# A nanobody interface on a DUF4339 domain-containing protein

The starting design is a nanobody (VHH) that lies with all three CDR loops and part of its framework against a DUF4339 domain-containing protein from Erysipelotrichaceae. The structures and binding outcomes described here all come from computation, and none has been measured.

Target sequence: MDAGSEKIWYYMKNDGSRDKYGPYSDKELSNLISKGILDGNDWIWMPDLSQWMKIGNTIYSFYLTESSEFENDFNI

Starting nanobody: QVQLQESGGGLVQPGGSLRLSCAASGSSRTPSIMGWYRQDPGKGRELVALISKDGMTKYAGSVKGRFTISRDNAKNTVYLEMSSLKPEDTAVYYCNAIVLISSTRARRFWGQGTQVTVSS

Predicted complex (target, then binder):
Amino acid sequence: MDAGSEKIWYYMKNDGSRDKYGPYSDKELSNLISKGILDGNDWIWMPDLSQWMKIGNTIYSFYLTESSEFENDFNI
Amino acid sequence: QVQLQESGGGLVQPGGSLRLSCAASGSSRTPSIMGWYRQDPGKGRELVALISKDGMTKYAGSVKGRFTISRDNAKNTVYLEMSSLKPEDTAVYYCNAIVLISSTRARRFWGQGTQVTVSS
């Protein structure tokens, strides 16, 4: 399946550096969030978006929750 | 404590429509994500739809094109417009909210559930 395997995501830390990192797949991005490397104040972007989005306001904030039986919900 | 109050469930014939609502109370923060899961007796809950504060959505494949999720951030309320309902949509529908506790942590809350029955 192609969905979620394409490397399309970039991030910037909310630390003033403005360094851009990427590209990452959906799974790589979610892992960065669940491992605490990225948090809700950090920014993400992909080519289809007109501007950077704060993780805490996006669907990817899902990964700031503890792992549970619903972990695979996001891949549907 | 965050409390979720669902409404709008009921009995409907195949091909019919229903609108579910869920209001979150007890939180000073607008939930980062609100959404709906559903469950048949004896089975686990499955995702139906999620919507983030910025309006990003995610749908289960079985409901795409038939269900529409939306939210009113000022009222901390999420809606599910269900159309073209099928017998396999019969389930208890649970409201879900994810609320940021800090920049690094979020907590998940559940409603009590509302029954949707699609039957002739």

Residues are numbered sequentially along each chain, without an antibody numbering scheme. CDR1 and CDR2 gather around the target's Ile59, while CDR3 reaches from target Asp39 and Gly40 to the stretch from Phe62 to Phe70. The nanobody's framework residues Tyr37, Leu47 and Trp110 meet the target's C-terminal end. Each mutant is made from the best design so far and compared with it.

## Contacts across the three loops

The mutation L50E is predicted to impair binding. The nanobody's Leu50, in CDR2, packs against target Ile59 and Phe74, whereas the mutant cannot be placed on the target with confidence. A carboxylate between these hydrophobic side chains would probably lose water without finding a partner.

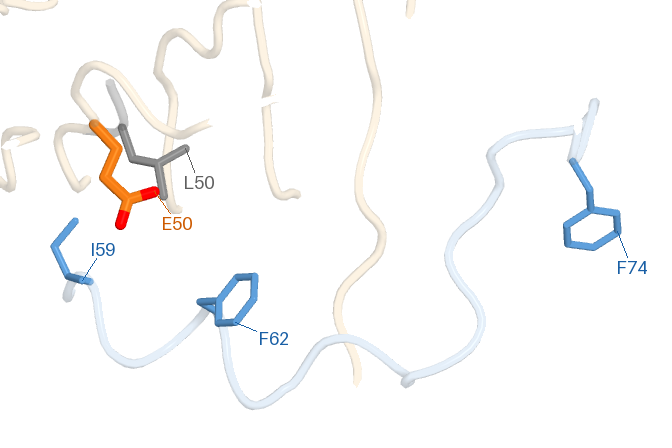
L50E beside target Ile59, Phe62 and Phe74, with the old side chain gray, the new one orange and target residues blue. Here and below, any dashes link polar atoms that lie close in one sampled model; only those that persist from model to model count as bonds in the text.

With S103I, in CDR3, the design ranks far worse. The nanobody's Ser103 rests against target Asp39 and makes a backbone-to-backbone hydrogen bond with Gly40. No reliable pose emerges with isoleucine, whose branched, nonpolar side chain may suit this polar loop poorly.

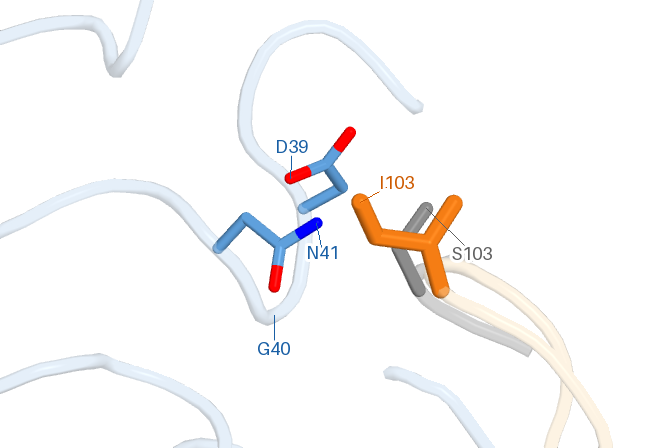
S103I laid onto the earlier pose, near target Asp39, Gly40 and Asn41.

The double mutant S32H with R108F is expected to be a much weaker binder. In CDR1, Ser32 hydrogen-bonds to target Ser61 and the backbone of target Gly56; in CDR3, Arg108 lies against target Phe62 and Phe70. The mutant's placement is uncertain, and either new ring could be responsible.

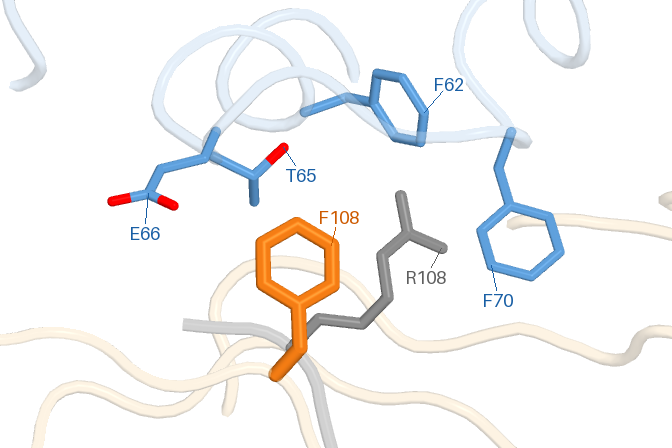
R108F laid onto the earlier pose, near target Phe62, Thr65, Glu66 and Phe70.

## CDR2 along the target's Asn57 to Ile59

For M56W, predicted affinity is far lower. The nanobody's Met56 fits against target Met53, Thr58 and Ile59, but the tryptophan mutant has no dependable pose. A flexible methionine can probably follow this surface in a way that a broad, rigid indole cannot.

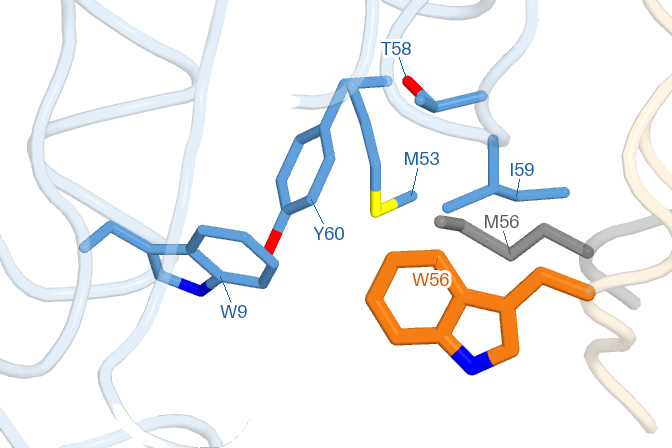
M56W among target Trp9, Met53, Thr58, Ile59 and Tyr60.

Combining S52T and K53D has a strongly negative predicted effect. The nanobody's Ser52 hydrogen-bonds to the backbone of target Asn57 and sits against Thr58 and Ile59, while its neighbor Lys53 leans on that same asparagine. The mutant gives no trustworthy complex. Threonine's extra methyl may crowd the contact, or the negative charge may suit this acidic target badly.

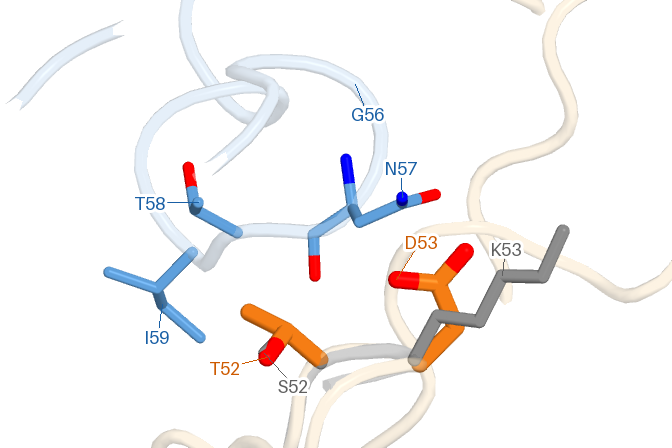
S52T and K53D laid onto the earlier pose, beside target Gly56, Asn57, Thr58 and Ile59.

The mutant carrying I51W and M56F ranks far worse. The nanobody's Ile51 only grazes target Ile59, so a tryptophan there might disturb CDR2 itself. Phenylalanine again puts a ring where Met56 meets target Met53, Thr58 and Ile59. The pose becomes uncertain, which agrees with M56W but does not identify the cause.

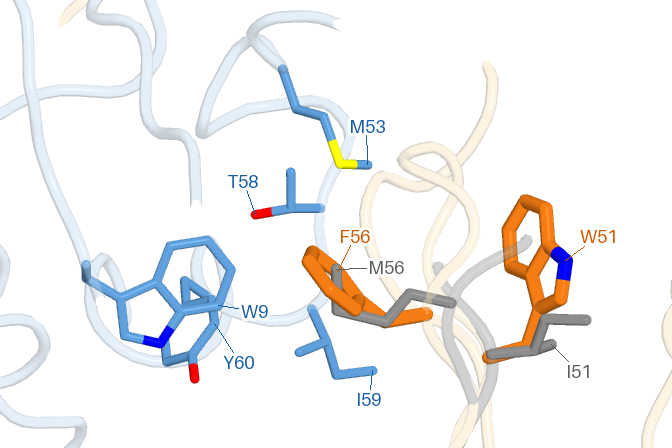
M56F and I51W laid onto the earlier pose, with target Trp9, Met53, Thr58, Ile59 and Tyr60.

On its own, S52F is predicted to impair binding severely. It removes the hydroxyl that bonds to the backbone of target Asn57 and introduces a large ring beside target Thr58 and Ile59. No convincing pose remains, suggesting that the two chains approach too closely here for such bulk.

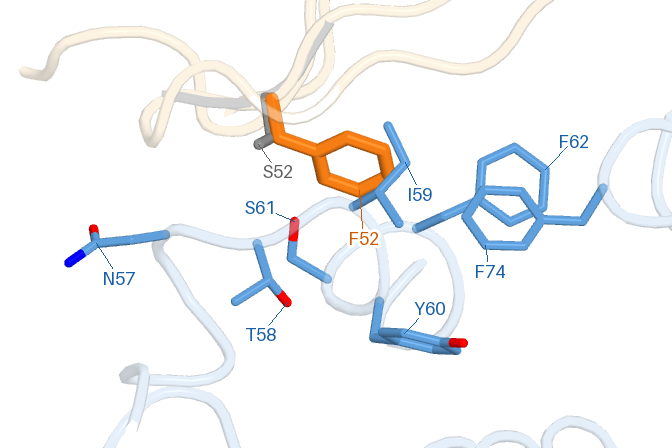
S52F laid onto the earlier pose, near target Asn57, Thr58, Ile59 and Phe62.

## The tip and flanks of CDR3

The S103V mutant is expected to be a weaker binder. It adopts a different pose, in which Val103 packs against target Trp9 and Met46 instead of meeting Asp39 and Gly40. Valine thus finds hydrophobic partners, but in a less favorable arrangement overall.

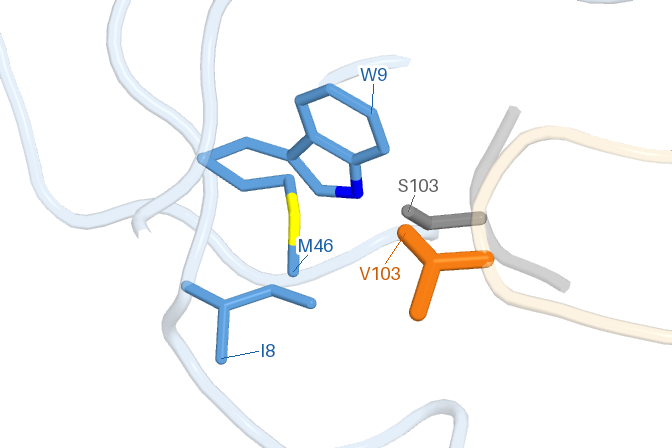
S103V with the old binder laid onto the new pose, near target Ile8, Trp9 and Met46.

Together, L100A and R108Y give a much lower predicted affinity. Alanine shortens the side chain that reaches target Gly56, and tyrosine replaces the arginine lying against target Phe62 and Phe70. The complex can no longer be modelled confidently. Both mutants with an aromatic residue at nanobody position 108 fare badly, but each carries a second mutation.

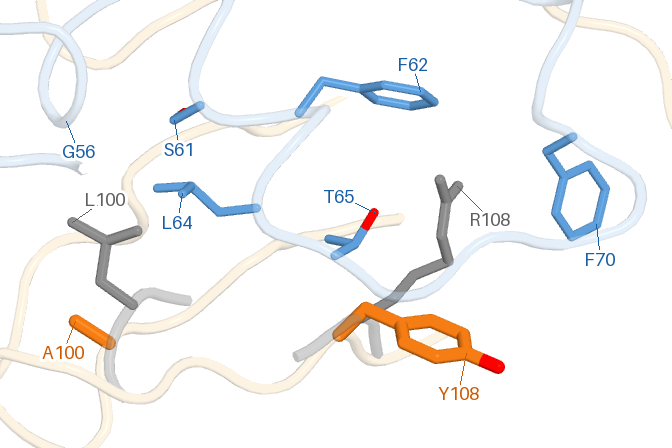
R108Y and L100A laid onto the earlier pose, near target Gly56, Phe62, Thr65 and Phe70.

The predicted effect of S103R is negative. Arginine could in principle pair with target Asp39, yet the mutant has no well-defined pose. Taken with isoleucine and valine, this suggests that the turn beside target Gly40 prefers a small polar residue, although the contacts do not explain why isoleucine costs the most.

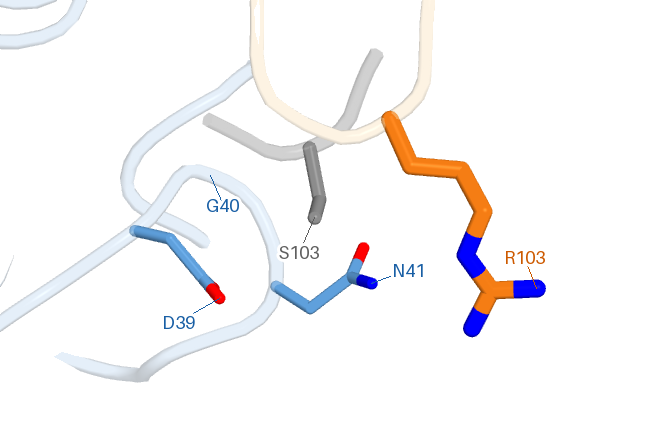
S103R laid onto the earlier pose, beside target Asp39, Gly40 and Asn41.

## The end of CDR2 and the return strand of CDR3

With K58R, the design ranks better. The nanobody's Lys58 packs against target Phe74 and hydrogen-bonds to its backbone. Arg58 instead forms a salt bridge with target Asp26, hydrogen-bonds to Tyr60 and lies along Ile59. The charge is unchanged, so the gain probably comes from the reach and multiple hydrogen-bond donors of the guanidinium group. This mutant becomes the best design so far.

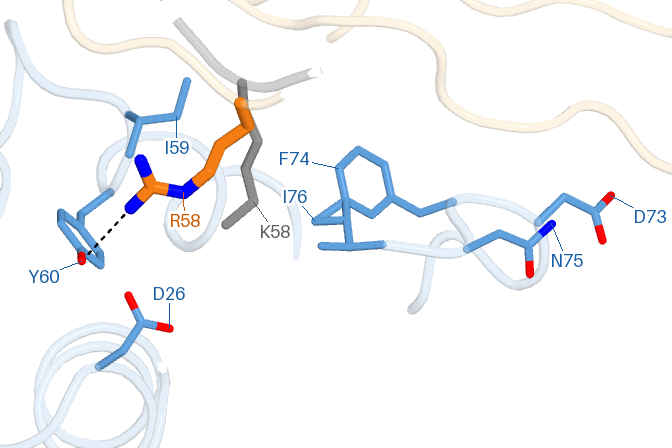
K58R with target Asp26, Ile59, Tyr60 and Phe74.

Pairing the reversion R58K with R108H lowers predicted affinity. Lysine returns to target Phe74, giving up the links to Asp26, Ile59 and Tyr60. Histidine keeps the contact that Arg108 makes with target Phe62 and adds Thr65. The reversion alone could account for the decline, so histidine's effect is unclear. The nanobody keeps Arg58 and Arg108.

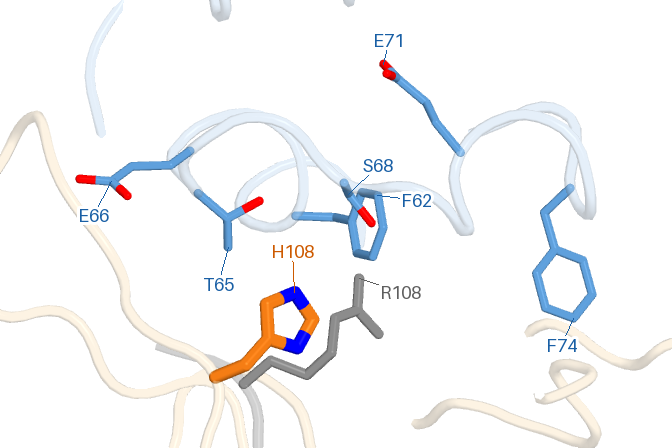
R108H near target Phe62, Thr65 and Glu66.

The mutation A106R is predicted to improve binding. The nanobody's Ala106 packs against target Leu64 and Thr65, with a backbone hydrogen bond to Leu64. In a shifted pose, Arg106 forms a salt bridge with target Glu66, hydrogen-bonds to the backbone of Phe62 and Leu64, and packs against those same residues. Its own backbone pairs with target Thr65 and Ser67. Acidic groups and exposed carbonyls are natural partners for arginine, which plausibly explains the gain.

The shift also brings the nanobody's Leu100 onto target Leu64, and adds backbone hydrogen bonds from Thr104 to target Thr65 and from Arg108 to target Glu66. Leu50 loses target Phe74, and Ile98 loses target Thr65. A106R joins K58R in the best design so far.

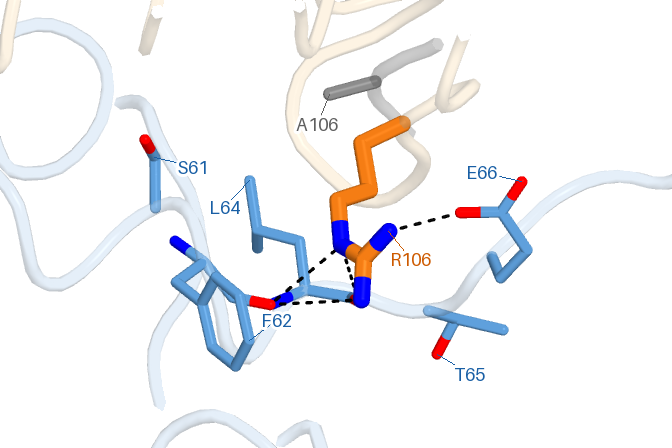
A106R against target Ser61, Phe62, Leu64, Thr65 and Glu66.

## Around the target's Ile59, Phe62 and acidic tail

The conservative CDR1 mutation I33L ranks worse. Leucine contacts target Ile59 and Phe62 just as isoleucine does, but the nanobody's Ile98 loses target Phe62 and its Arg108 loses the backbone bond to target Glu66. Moving the side-chain branch seems enough to alter how neighboring CDR3 sits.

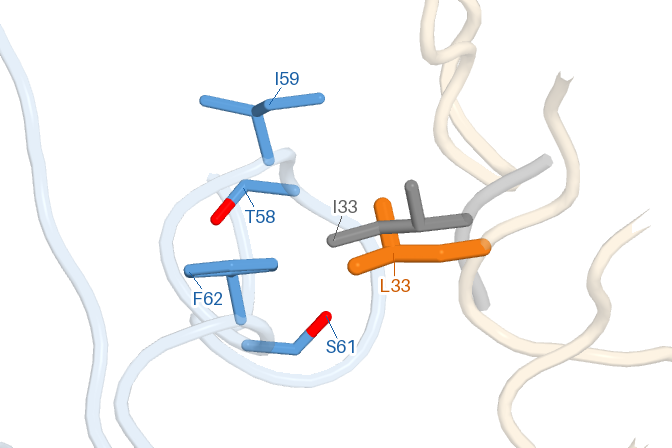
I33L beside target Thr58, Ile59, Ser61 and Phe62.

Predicted affinity falls sharply for S52E with I101T. Glutamate brings length and charge to the close contact with target Asn57, Thr58 and Ile59, while the nanobody's Ile101 only brushes target Ser67 and Phe74. No credible pose is found. Position 52 is the likelier cause, though the pair does not isolate it.

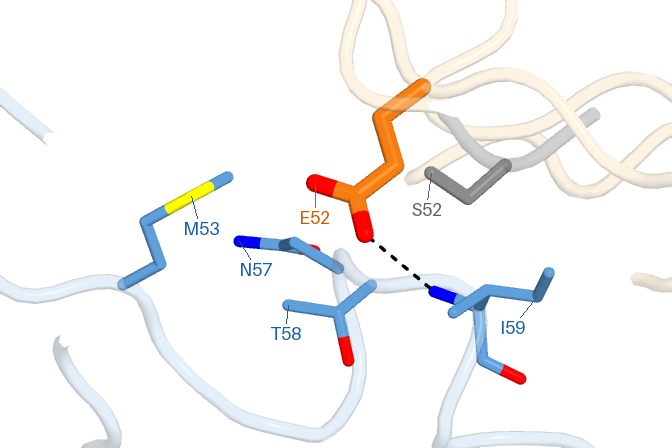
S52E near target Met53, Asn57, Thr58 and Ile59.

The mutant with L50M and S52G is expected to be a stronger binder. Met50 keeps the packing against target Ile59 but lacks the contact Leu50 makes with Phe62 in the best design so far. Gly52 gives up the serine's hydrogen bond and makes only faint contact, while the nanobody's Lys53 gains a backbone-to-backbone bond with target Asn57. Removing a side chain may let the main chains pair more closely, although methionine could also contribute. Both mutations are carried forward.

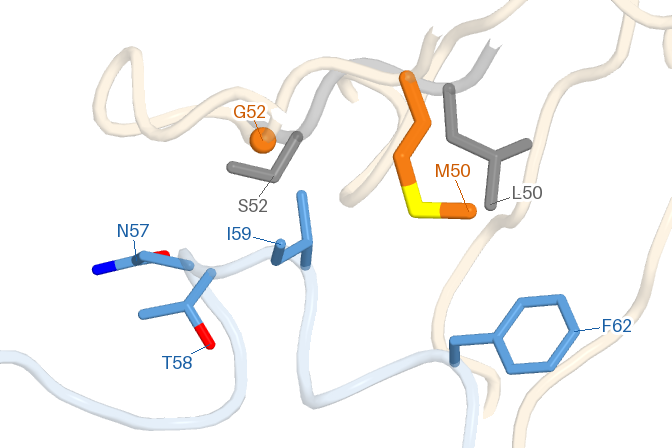
S52G and L50M with target Asn57, Thr58, Ile59 and Phe62.

For I33F, the predicted effect is large and negative. The ring still packs against target Ile59 and Phe62, but the nanobody's Ser32 loses its bond to the backbone of target Gly56, and Leu100 leaves target Leu64. Arg58 also loses a hydrogen bond it has by now acquired to target Tyr63. As with leucine, a change of shape here appears to unsettle surrounding contacts.

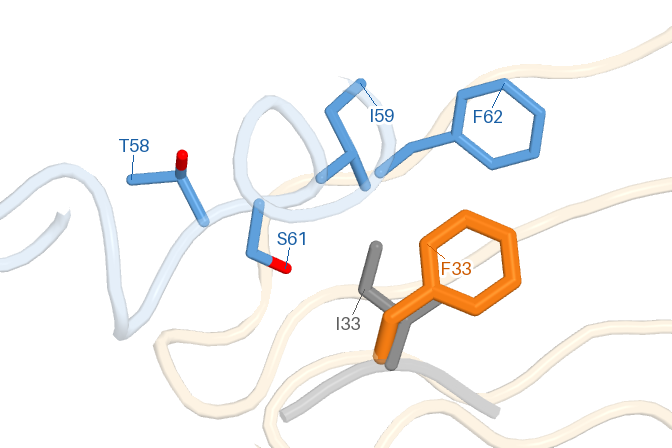
I33F beside target Thr58, Ile59, Ser61 and Phe62.

The combination of D54N and R105Y ranks far worse. In CDR2, Asp54 packs against target Met53, Asn57 and Thr58 and pairs with the backbone of Asn57. In CDR3, Arg105, originally paired with target Glu66, now forms a salt bridge with Glu71. The mutant has no secure pose. Tyrosine cannot keep that salt bridge, but an effect of asparagine on CDR2 is also possible.

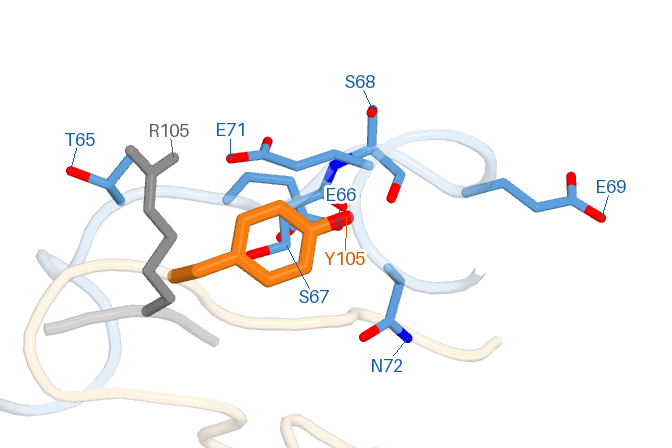
R105Y laid onto the earlier pose, near target Glu66, Glu69, Glu71 and Asn72.

## The whole interface

The best design overall carries L50M, S52G, K58R and A106R. It ranks far better than the starting nanobody, and its modelled interface is moderately confident.

Final nanobody: QVQLQESGGGLVQPGGSLRLSCAASGSSRTPSIMGWYRQDPGKGRELVAMIGKDGMTRYAGSVKGRFTISRDNAKNTVYLEMSSLKPEDTAVYYCNAIVLISSTRRRRFWGQGTQVTVSS

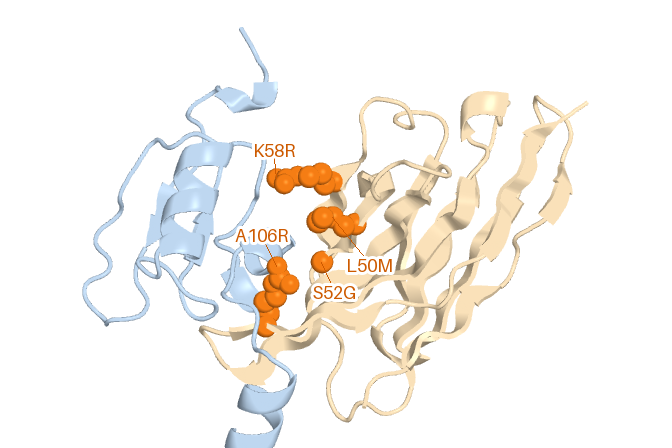
The final complex, with the target pale blue, the nanobody pale orange and side chains that differ from the start as orange spheres.

The predictions favor closely fitted aliphatic side chains over the target's helical Ile59 and Phe62: isoleucine at nanobody position 33, methionine or leucine at 50, and methionine at 56, supported by Ile98. They favor a very small residue at 52, where CDR2 pairs with the backbone of target Asn57, and serine at 103 beside target Asp39 and Gly40. The nanobody's Ser32 and Leu100 also hold contacts throughout the improved designs, though neither is tested alone.

Around this center, the predictions favor arginine where it can reach both a carboxylate and other hydrogen-bond acceptors: at position 58 for target Asp26, Tyr60 and Tyr63, and at 106 for target Glu66 and the nearby backbone. Arg105 and Arg108 remain in place, with less direct evidence. The changes to avoid, by these predictions, are glutamate at 50, larger side chains at 52 and 103, leucine or phenylalanine at 33, and bulky rings at 56.